# Mutating a minibinder against an archaeal Fe-S cluster protein

The target is an Fe-S cluster protein from Archaea.

Target sequence: MTNTLYRENIMEHYRNPRNYGKLENPDLEYLGENLSCGDSLRFTLKMKKEKLDEIRFTGEACAISKAAASMLSEKILGIFIEDIMKIRKDDILKMLNIEIGPVRMKCALLPLESIQTAIRGKNDKSA

Starting minibinder: DNRFAIKMVRFFIEEIEKGNFRNFEDAVELMLDLFRDFKEEFREIERFKEEMERSGLSDREKLEEMKRFLEKMLERLERRQ

A model of the two together, with the target as the first chain:
Amino acid sequence: MTNTLYRENIMEHYRNPRNYGKLENPDLEYLGENLSCGDSLRFTLKMKKEKLDEIRFTGEACAISKAAASMLSEKILGIFIEDIMKIRKDDILKMLNIEIGPVRMKCALLPLESIQTAIRGKNDKSA
Amino acid sequence: DNRFAIKMVRFFIEEIEKGNFRNFEDAVELMLDLFRDFKEEFREIERFKEEMERSGLSDREKLEEMKRFLEKMLERLERRQ
Repeated sequence: MTNTLYRENIMEHYRNPRNYGKLENPDLEYLGENLSCGDSLRFTLKMKKEKLDEIRFTGEACAISKAAASMLSEKILGIFIEDIMKIRKDDILKMLNIEIGPVRMKCALLPLESIQTAIRGKNDKSA
Repeated sequence: DNRFAIKMVRFFIEEIEKGNFRNFEDAVELMLDLFRDFKEEFREIERFKEEMERSGLSDREKLEEMKRFLEKMLERLERRQ
């Protein structure tokens, strides 16, 4: 993907976020918050056979957070929960592929951190 | 290049008109992120941000000023084509 295509992808996902909304009967629900910038994203997840079957998100967040949430939701749909937990912060930065200042770094990473925390919380409760 | 810069400027004008930005900071920081490799425009946006931070204007007023700023930038970019 060319450098201009990465920027175009960010604008598209901000303007038309994929998987936007809330699931009615989710297996997991988690409110991710970044107090530094006031971002708040709510994720609802449904799993089937240890894979992520459905995901939706809503919230009041900066444009980078929303774009990252949209892109990540597409990337992880249908993969094993175990593999979602292996996704690293650098993978998110590569997905966006623009230079992001340190303050906005937390905005870019909020979706990954929120989704992984939601999954981790289920494992703790189920154990 | 100049055509993609024009596309980005039009994106921001349209999103401001729709009321889709949460506040001024969200809009201007996204502009800085996306324009980072467009050195002249990036520096203009940085100066504009500083002016708005000193202005005492509300977020709504700052977004209206941003639209005017972007309309002027668009005119300059279109002339260079």

All structures and binding changes here are computed predictions, not laboratory measurements.

## Trial 1

With R22A and E29V in the binder, predicted binding is far worse. Binder R22 forms a salt bridge with target D39 and hydrogen bonds to the backbone of target G38 and E60; alanine only grazes E60. V29 still packs against target R104, so the arginine looks the costlier loss. The starting design remains the template.

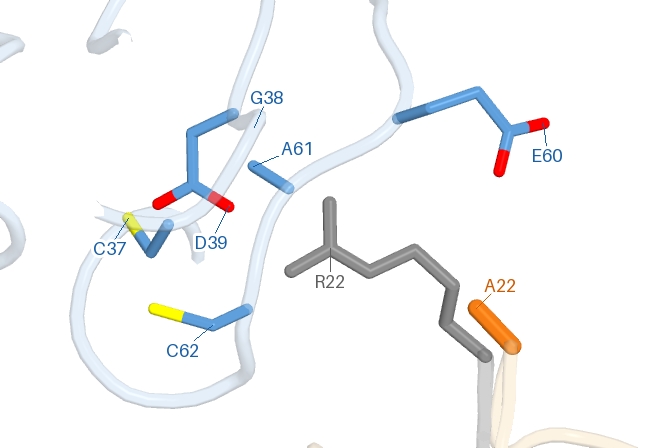
R22A beside target G38, D39 and E60, with the old side chain gray, the new one orange and target residues blue. Only one of the repeated predictions is pictured each time, with dashes for its possible hydrogen bonds; the discussion ignores those that don't recur across predictions.

## Trial 2

F4L, F11L and E14Y together hurt predicted binding badly, leaving no reliable pose. In the template, both phenylalanines lie against target M11, and binder E14 pairs with target R15. The mutations shrink two hydrophobic groups and remove a charge, and we cannot separate these effects.

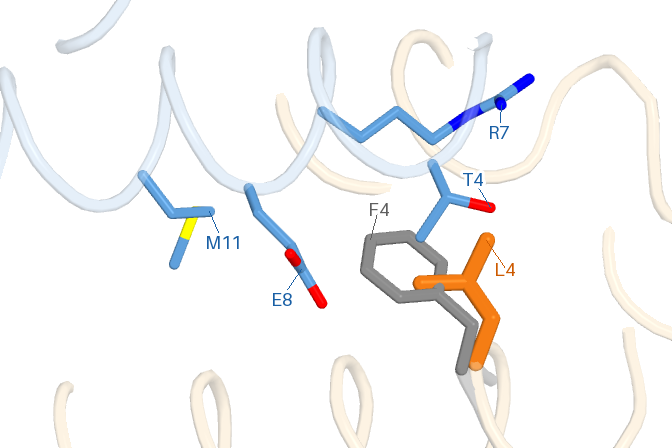
F4L with target T4, R7, E8 and M11.

## Trial 3

Against the template, F21L with L30S comes out far worse, and the model cannot place the binder confidently. Binder F21 normally rests on target Y14, and binder L30 on target A63 and I64. A small, polar serine would probably cover that greasy patch poorly.

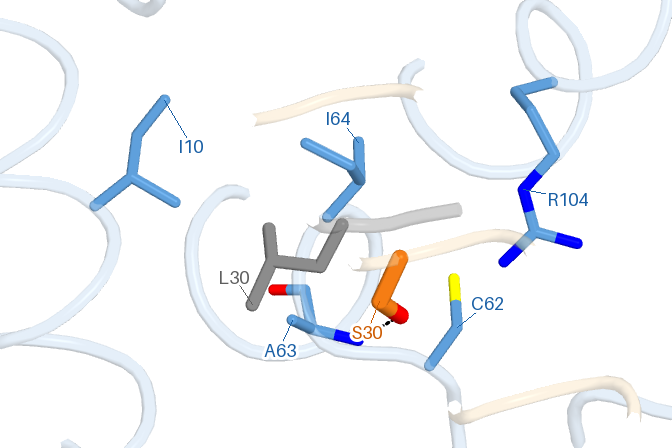
L30S with target A63, I64 and their neighbors.

## Trial 4

After F11L and F21Y, predicted binding deteriorates. Binder Y21 still packs against target Y14, but L11 loses that contact, keeping only target M11 and R15. Leucine may lack the reach to span all three, and new packing from binder M8, F12 and E15 does not compensate.

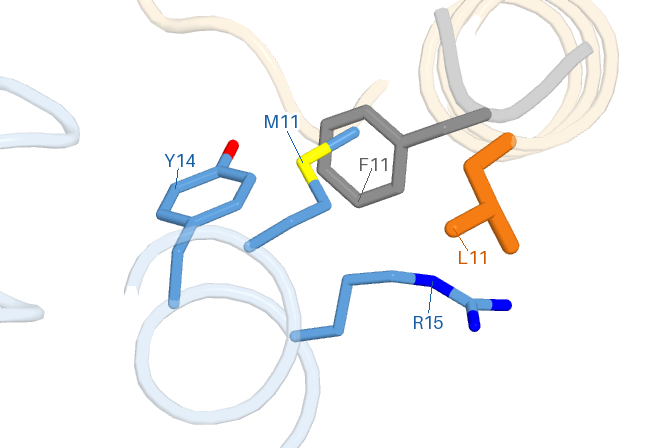
F11L with target M11, Y14 and R15.

## Trial 5

According to the model, F11L, E15W and D26M severely impair recognition of the target. No dependable pose emerges. Besides shrinking the side chain at 11, they remove binder E15's salt bridge to target R15 and D26's hydrogen bond to the backbone of target A63, which hydrophobic replacements are unlikely to restore.

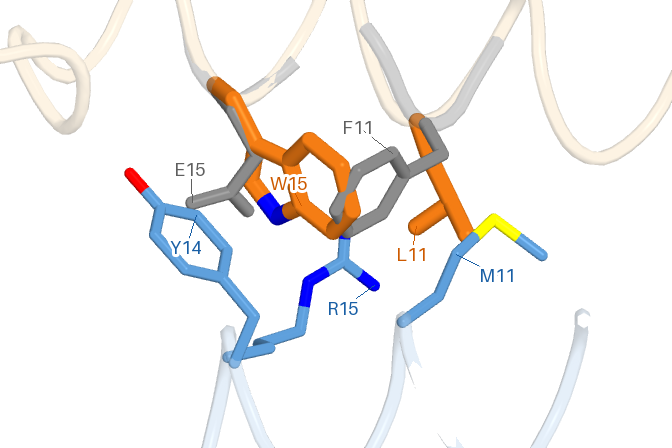
E15W and F11L, laid onto the template's pose, with target M11, Y14 and R15.

## Trial 6

For F21I with E29F, the predicted consequence is a loss in complex formation. Binder I21 still meets target Y14 and F29 still meets target R104, while binder R22 shifts a backbone hydrogen bond from target E60 to A61. These similar contacts do not explain the decline.

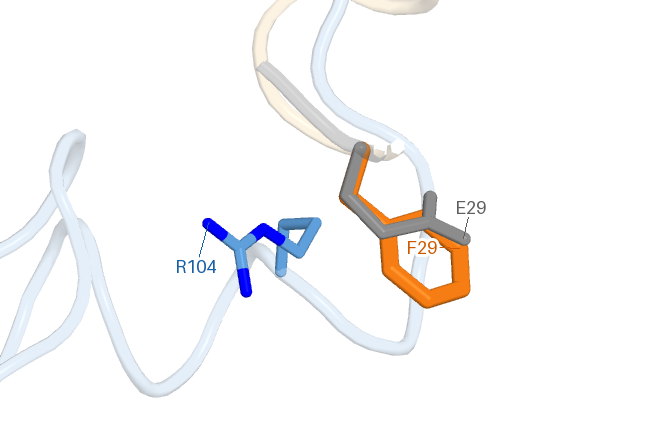
E29F beside target R104.

## Trial 7

The predicted verdict on F11L with L30Y is much weaker binding, with no trustworthy pose. Tyrosine would bring a hydroxyl toward the nonpolar patch at target A63 and I64. However, F11L has appeared only in losing variants, so I would not blame the tyrosine alone.

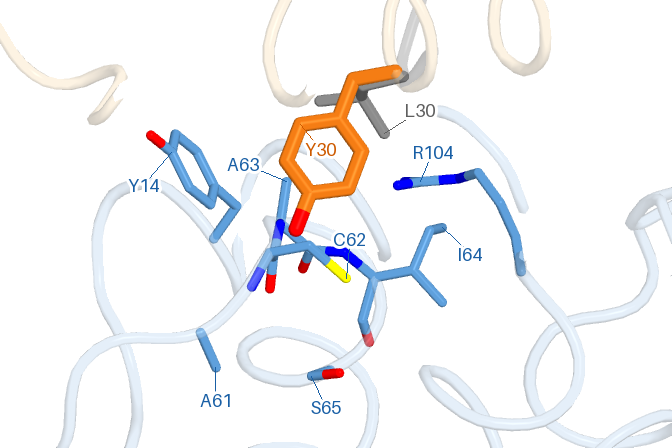
L30Y, laid onto the template's pose, near target Y14, A63, I64 and R104.

## Trial 8

L30F and D37P together help predicted binding. Binder F30 keeps target A63, gives up I64 and reaches I10 and Y14, suggesting that a larger nonpolar side chain suits this site. Binder P37 trades a hydrogen bond to target N3 and a salt bridge with target R7 for packing against R7. Binder R22 also gains a hydrogen bond to the backbone of target C37. Either mutation could be responsible, and both enter the new template.

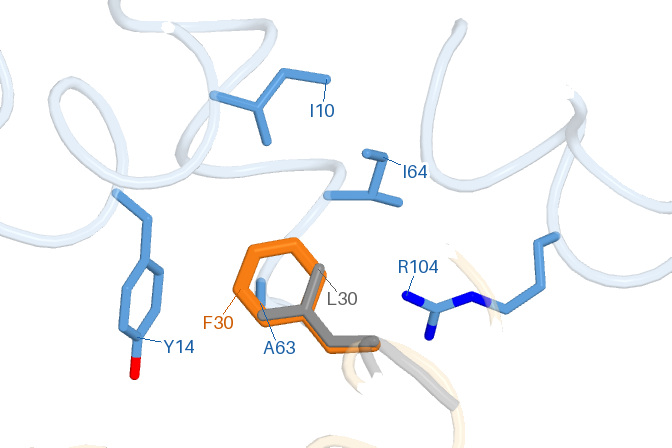
L30F with target I10, Y14, A63 and I64.

## Trial 9

Relative to the new template, F30K, D33W and R36T fare far worse and yield no convincing model of the complex. Lysine puts a charge where the binder's ring meets target I10, Y14 and A63. Tryptophan cannot reproduce binder D33's salt bridge with target R104, and threonine shortens the side chain that lay against target E99.

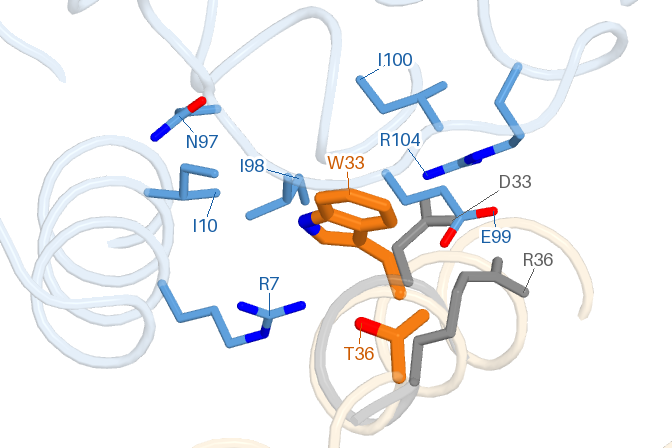
D33W and R36T, laid onto the template's pose, near target R7, E99 and R104.

## Trial 10

Predicted binding drops sharply after K7Y and E14G. Binder Y7 packs against target M11 instead of pairing with target E8, and G14 makes no lasting contact where glutamate paired with target R15. Two salt bridges on one target helix are gone, and glycine may also loosen the binder's own helix.

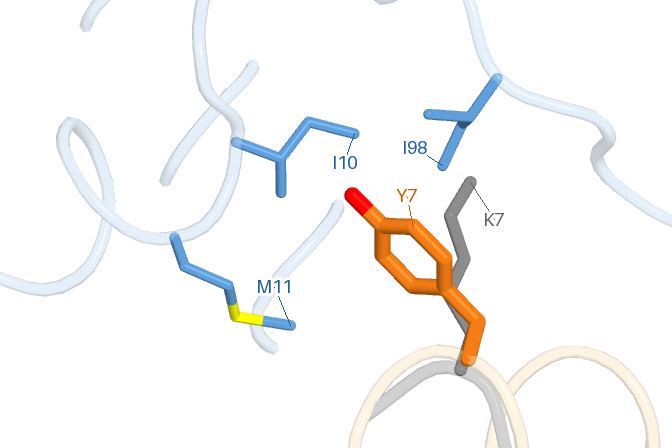
K7Y, with the old binder laid onto the new pose, near target I10, M11 and I98.

## Trial 11

In the model, F4L, E29N and R36S enhance recognition of the target. Binder L4 keeps target T4 and R7 but releases E8, and N29 still packs against target R104. Binder S36 leaves target E99 and hydrogen bonds to target R7, against which binder M8 now packs too. Better engagement of that arginine may outweigh the backbone hydrogen bonds that binder R22 loses. All three mutations join the template.

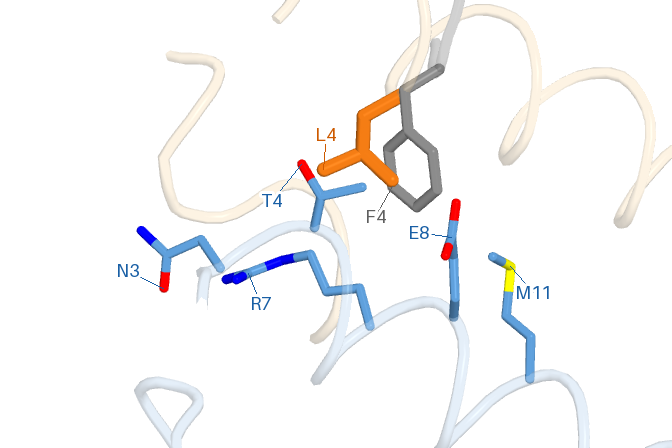
F4L with target T4, R7, E8 and M11.

## Trial 12

L4F with F11Y makes little difference to predicted complex formation. Binder F4 regains target E8. Binder Y11 keeps its ring against target M11 and R15, losing Y14 but hydrogen bonding to the M11 backbone. Both exchanges seem tolerable, unless their effects cancel. The template is unchanged.

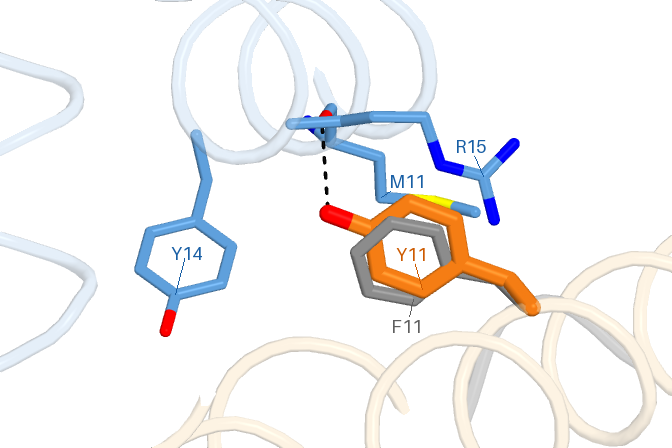
F11Y with target M11, Y14 and R15.

## Trial 13

For D33S with S36N, the verdict is far poorer predicted binding. Binder S33 only brushes the target where aspartate formed a salt bridge with target R104, and binder N36 drops the hydrogen bond to target R7. Binder M8, N29 and P37 lose packing on these arginines too, which suggests that both are important anchors.

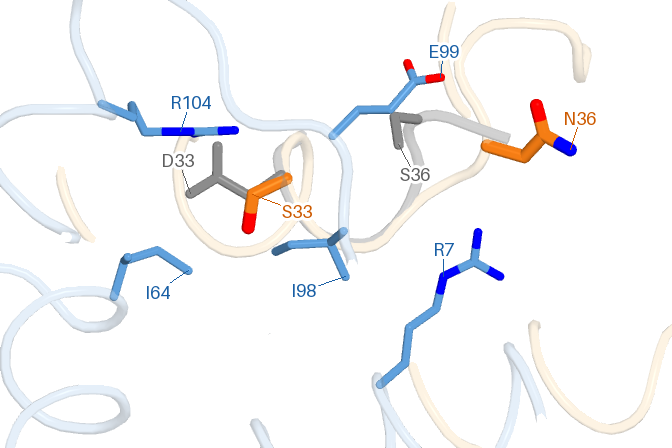
D33S and S36N near target R7, E99 and R104.

## Trial 14

N20T and D33E together improve predicted binding. Binder T20 keeps the backbone hydrogen bond to target Y14 and adds another hydrogen bond and some packing there, although binder F30 loses touch with that ring. The longer E33 preserves the salt bridge with target R104, and binder D26 gains a hydrogen bond to the backbone of target A63. Neither mutation is tested alone, and both are carried forward.

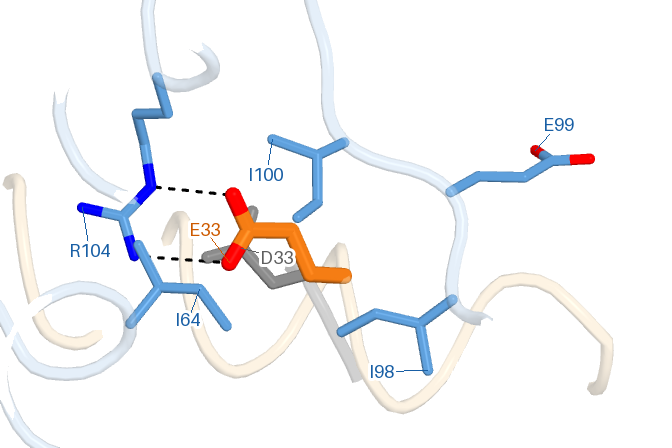
D33E with target I64, E99 and R104.

## Trial 15

Compared with this template, L4K with D26V is predicted to bind far worse. Binder D26 packs against target C62 and A63, hydrogen bonds to the A63 backbone and pairs with target R104; valine scarcely reaches A63. Binder K4 keeps target T4 but loses R7, perhaps through charge repulsion. Binder T20's hydrogen bonds to target Y14 also disappear.

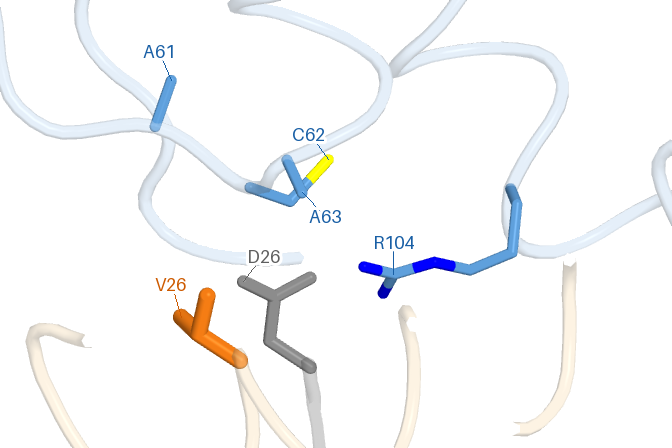
D26V with target C62, A63 and R104.

## Trial 16

After K7V, E14D and F30H, predicted binding deteriorates badly, and the binder finds no assured placement. Valine cannot pair with target E8, the shorter aspartate may struggle to reach target R15, and histidine offers a more polar ring to target I10 and A63. Any of these could contribute.

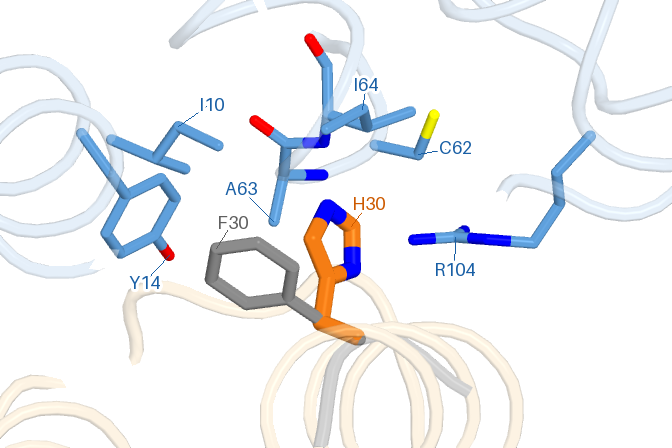
F30H, laid onto the template's pose, near target I10, Y14, A63 and I64.

## Trial 17

The model suggests that K7E, D26I and F30E greatly impair recognition, and it gives no reliable pose. Binder E7 would face the like charge of target E8, I26 lacks the carboxylate that engaged target A63 and R104, and E30 would put an acid against a hydrophobic surface.

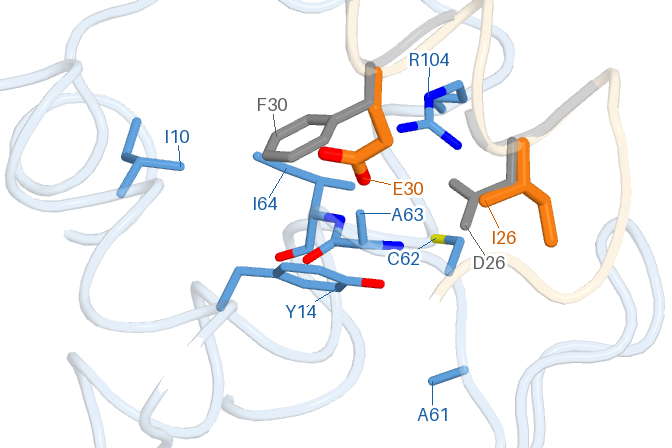
F30E and D26I, laid onto the template's pose, near target I10, C62, A63 and R104.

## Trial 18

M8F with F21I brings a large predicted loss in complex formation. Binder F8 contacts target R7 and M11, as methionine did. Binder I21 hardly meets target Y14, the backbone hydrogen bond there is lost, and binder E15 also slips off that ring. A weakened grip on Y14 is a plausible cause, though isoleucine kept its packing in trial 6.

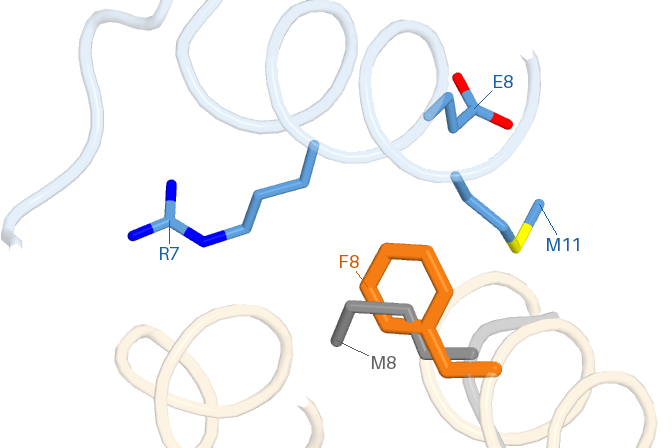
M8F with target R7, E8 and M11.

## The final design

The best design comes from trial 14 and is predicted to bind far better than the start, with a confidently modelled interface. It carries F4L, N20T, E29N, L30F, D33E, R36S and D37P.

Final minibinder: DNRLAIKMVRFFIEEIEKGTFRNFEDAVNFMLELFSPFKEEFREIERFKEEMERSGLSDREKLEEMKRFLEKMLERLERRQ

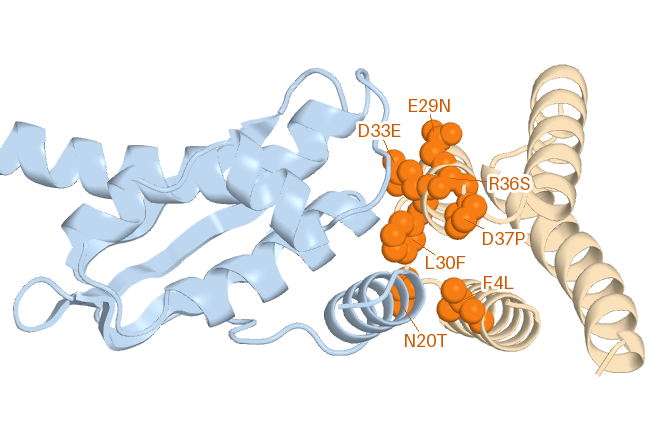
The final complex, with the target pale blue, the binder pale orange and the side chains that differ from the start as orange spheres.

## What this target wants

Because the mutations came in groups, these preferences are inferences.

The predictions favor hydrophobic cover over target I10, M11, Y14 and A63. That means an aromatic ring at binder position 11, phenylalanine at 21 and 30, and M8 and L34 alongside, with T20 hydrogen bonding to target Y14.

Around this core, they favor complementary charges: binder K7 for target E8, E14 and E15 for target R15, R22 for target D39, and D26 plus an acid at 33 for target R104. Target R7 is well served by neutral partners, namely binder L4, S36 and P37. Position 4 also appears to accept phenylalanine, and 29 need not be charged.

The model disfavors variants with leucine at binder position 11, aliphatic side chains at 21, or polar and charged ones at 30. It likewise argues against replacing D26 with a hydrophobic residue or stripping the charge from 7, 14, 22 or 33.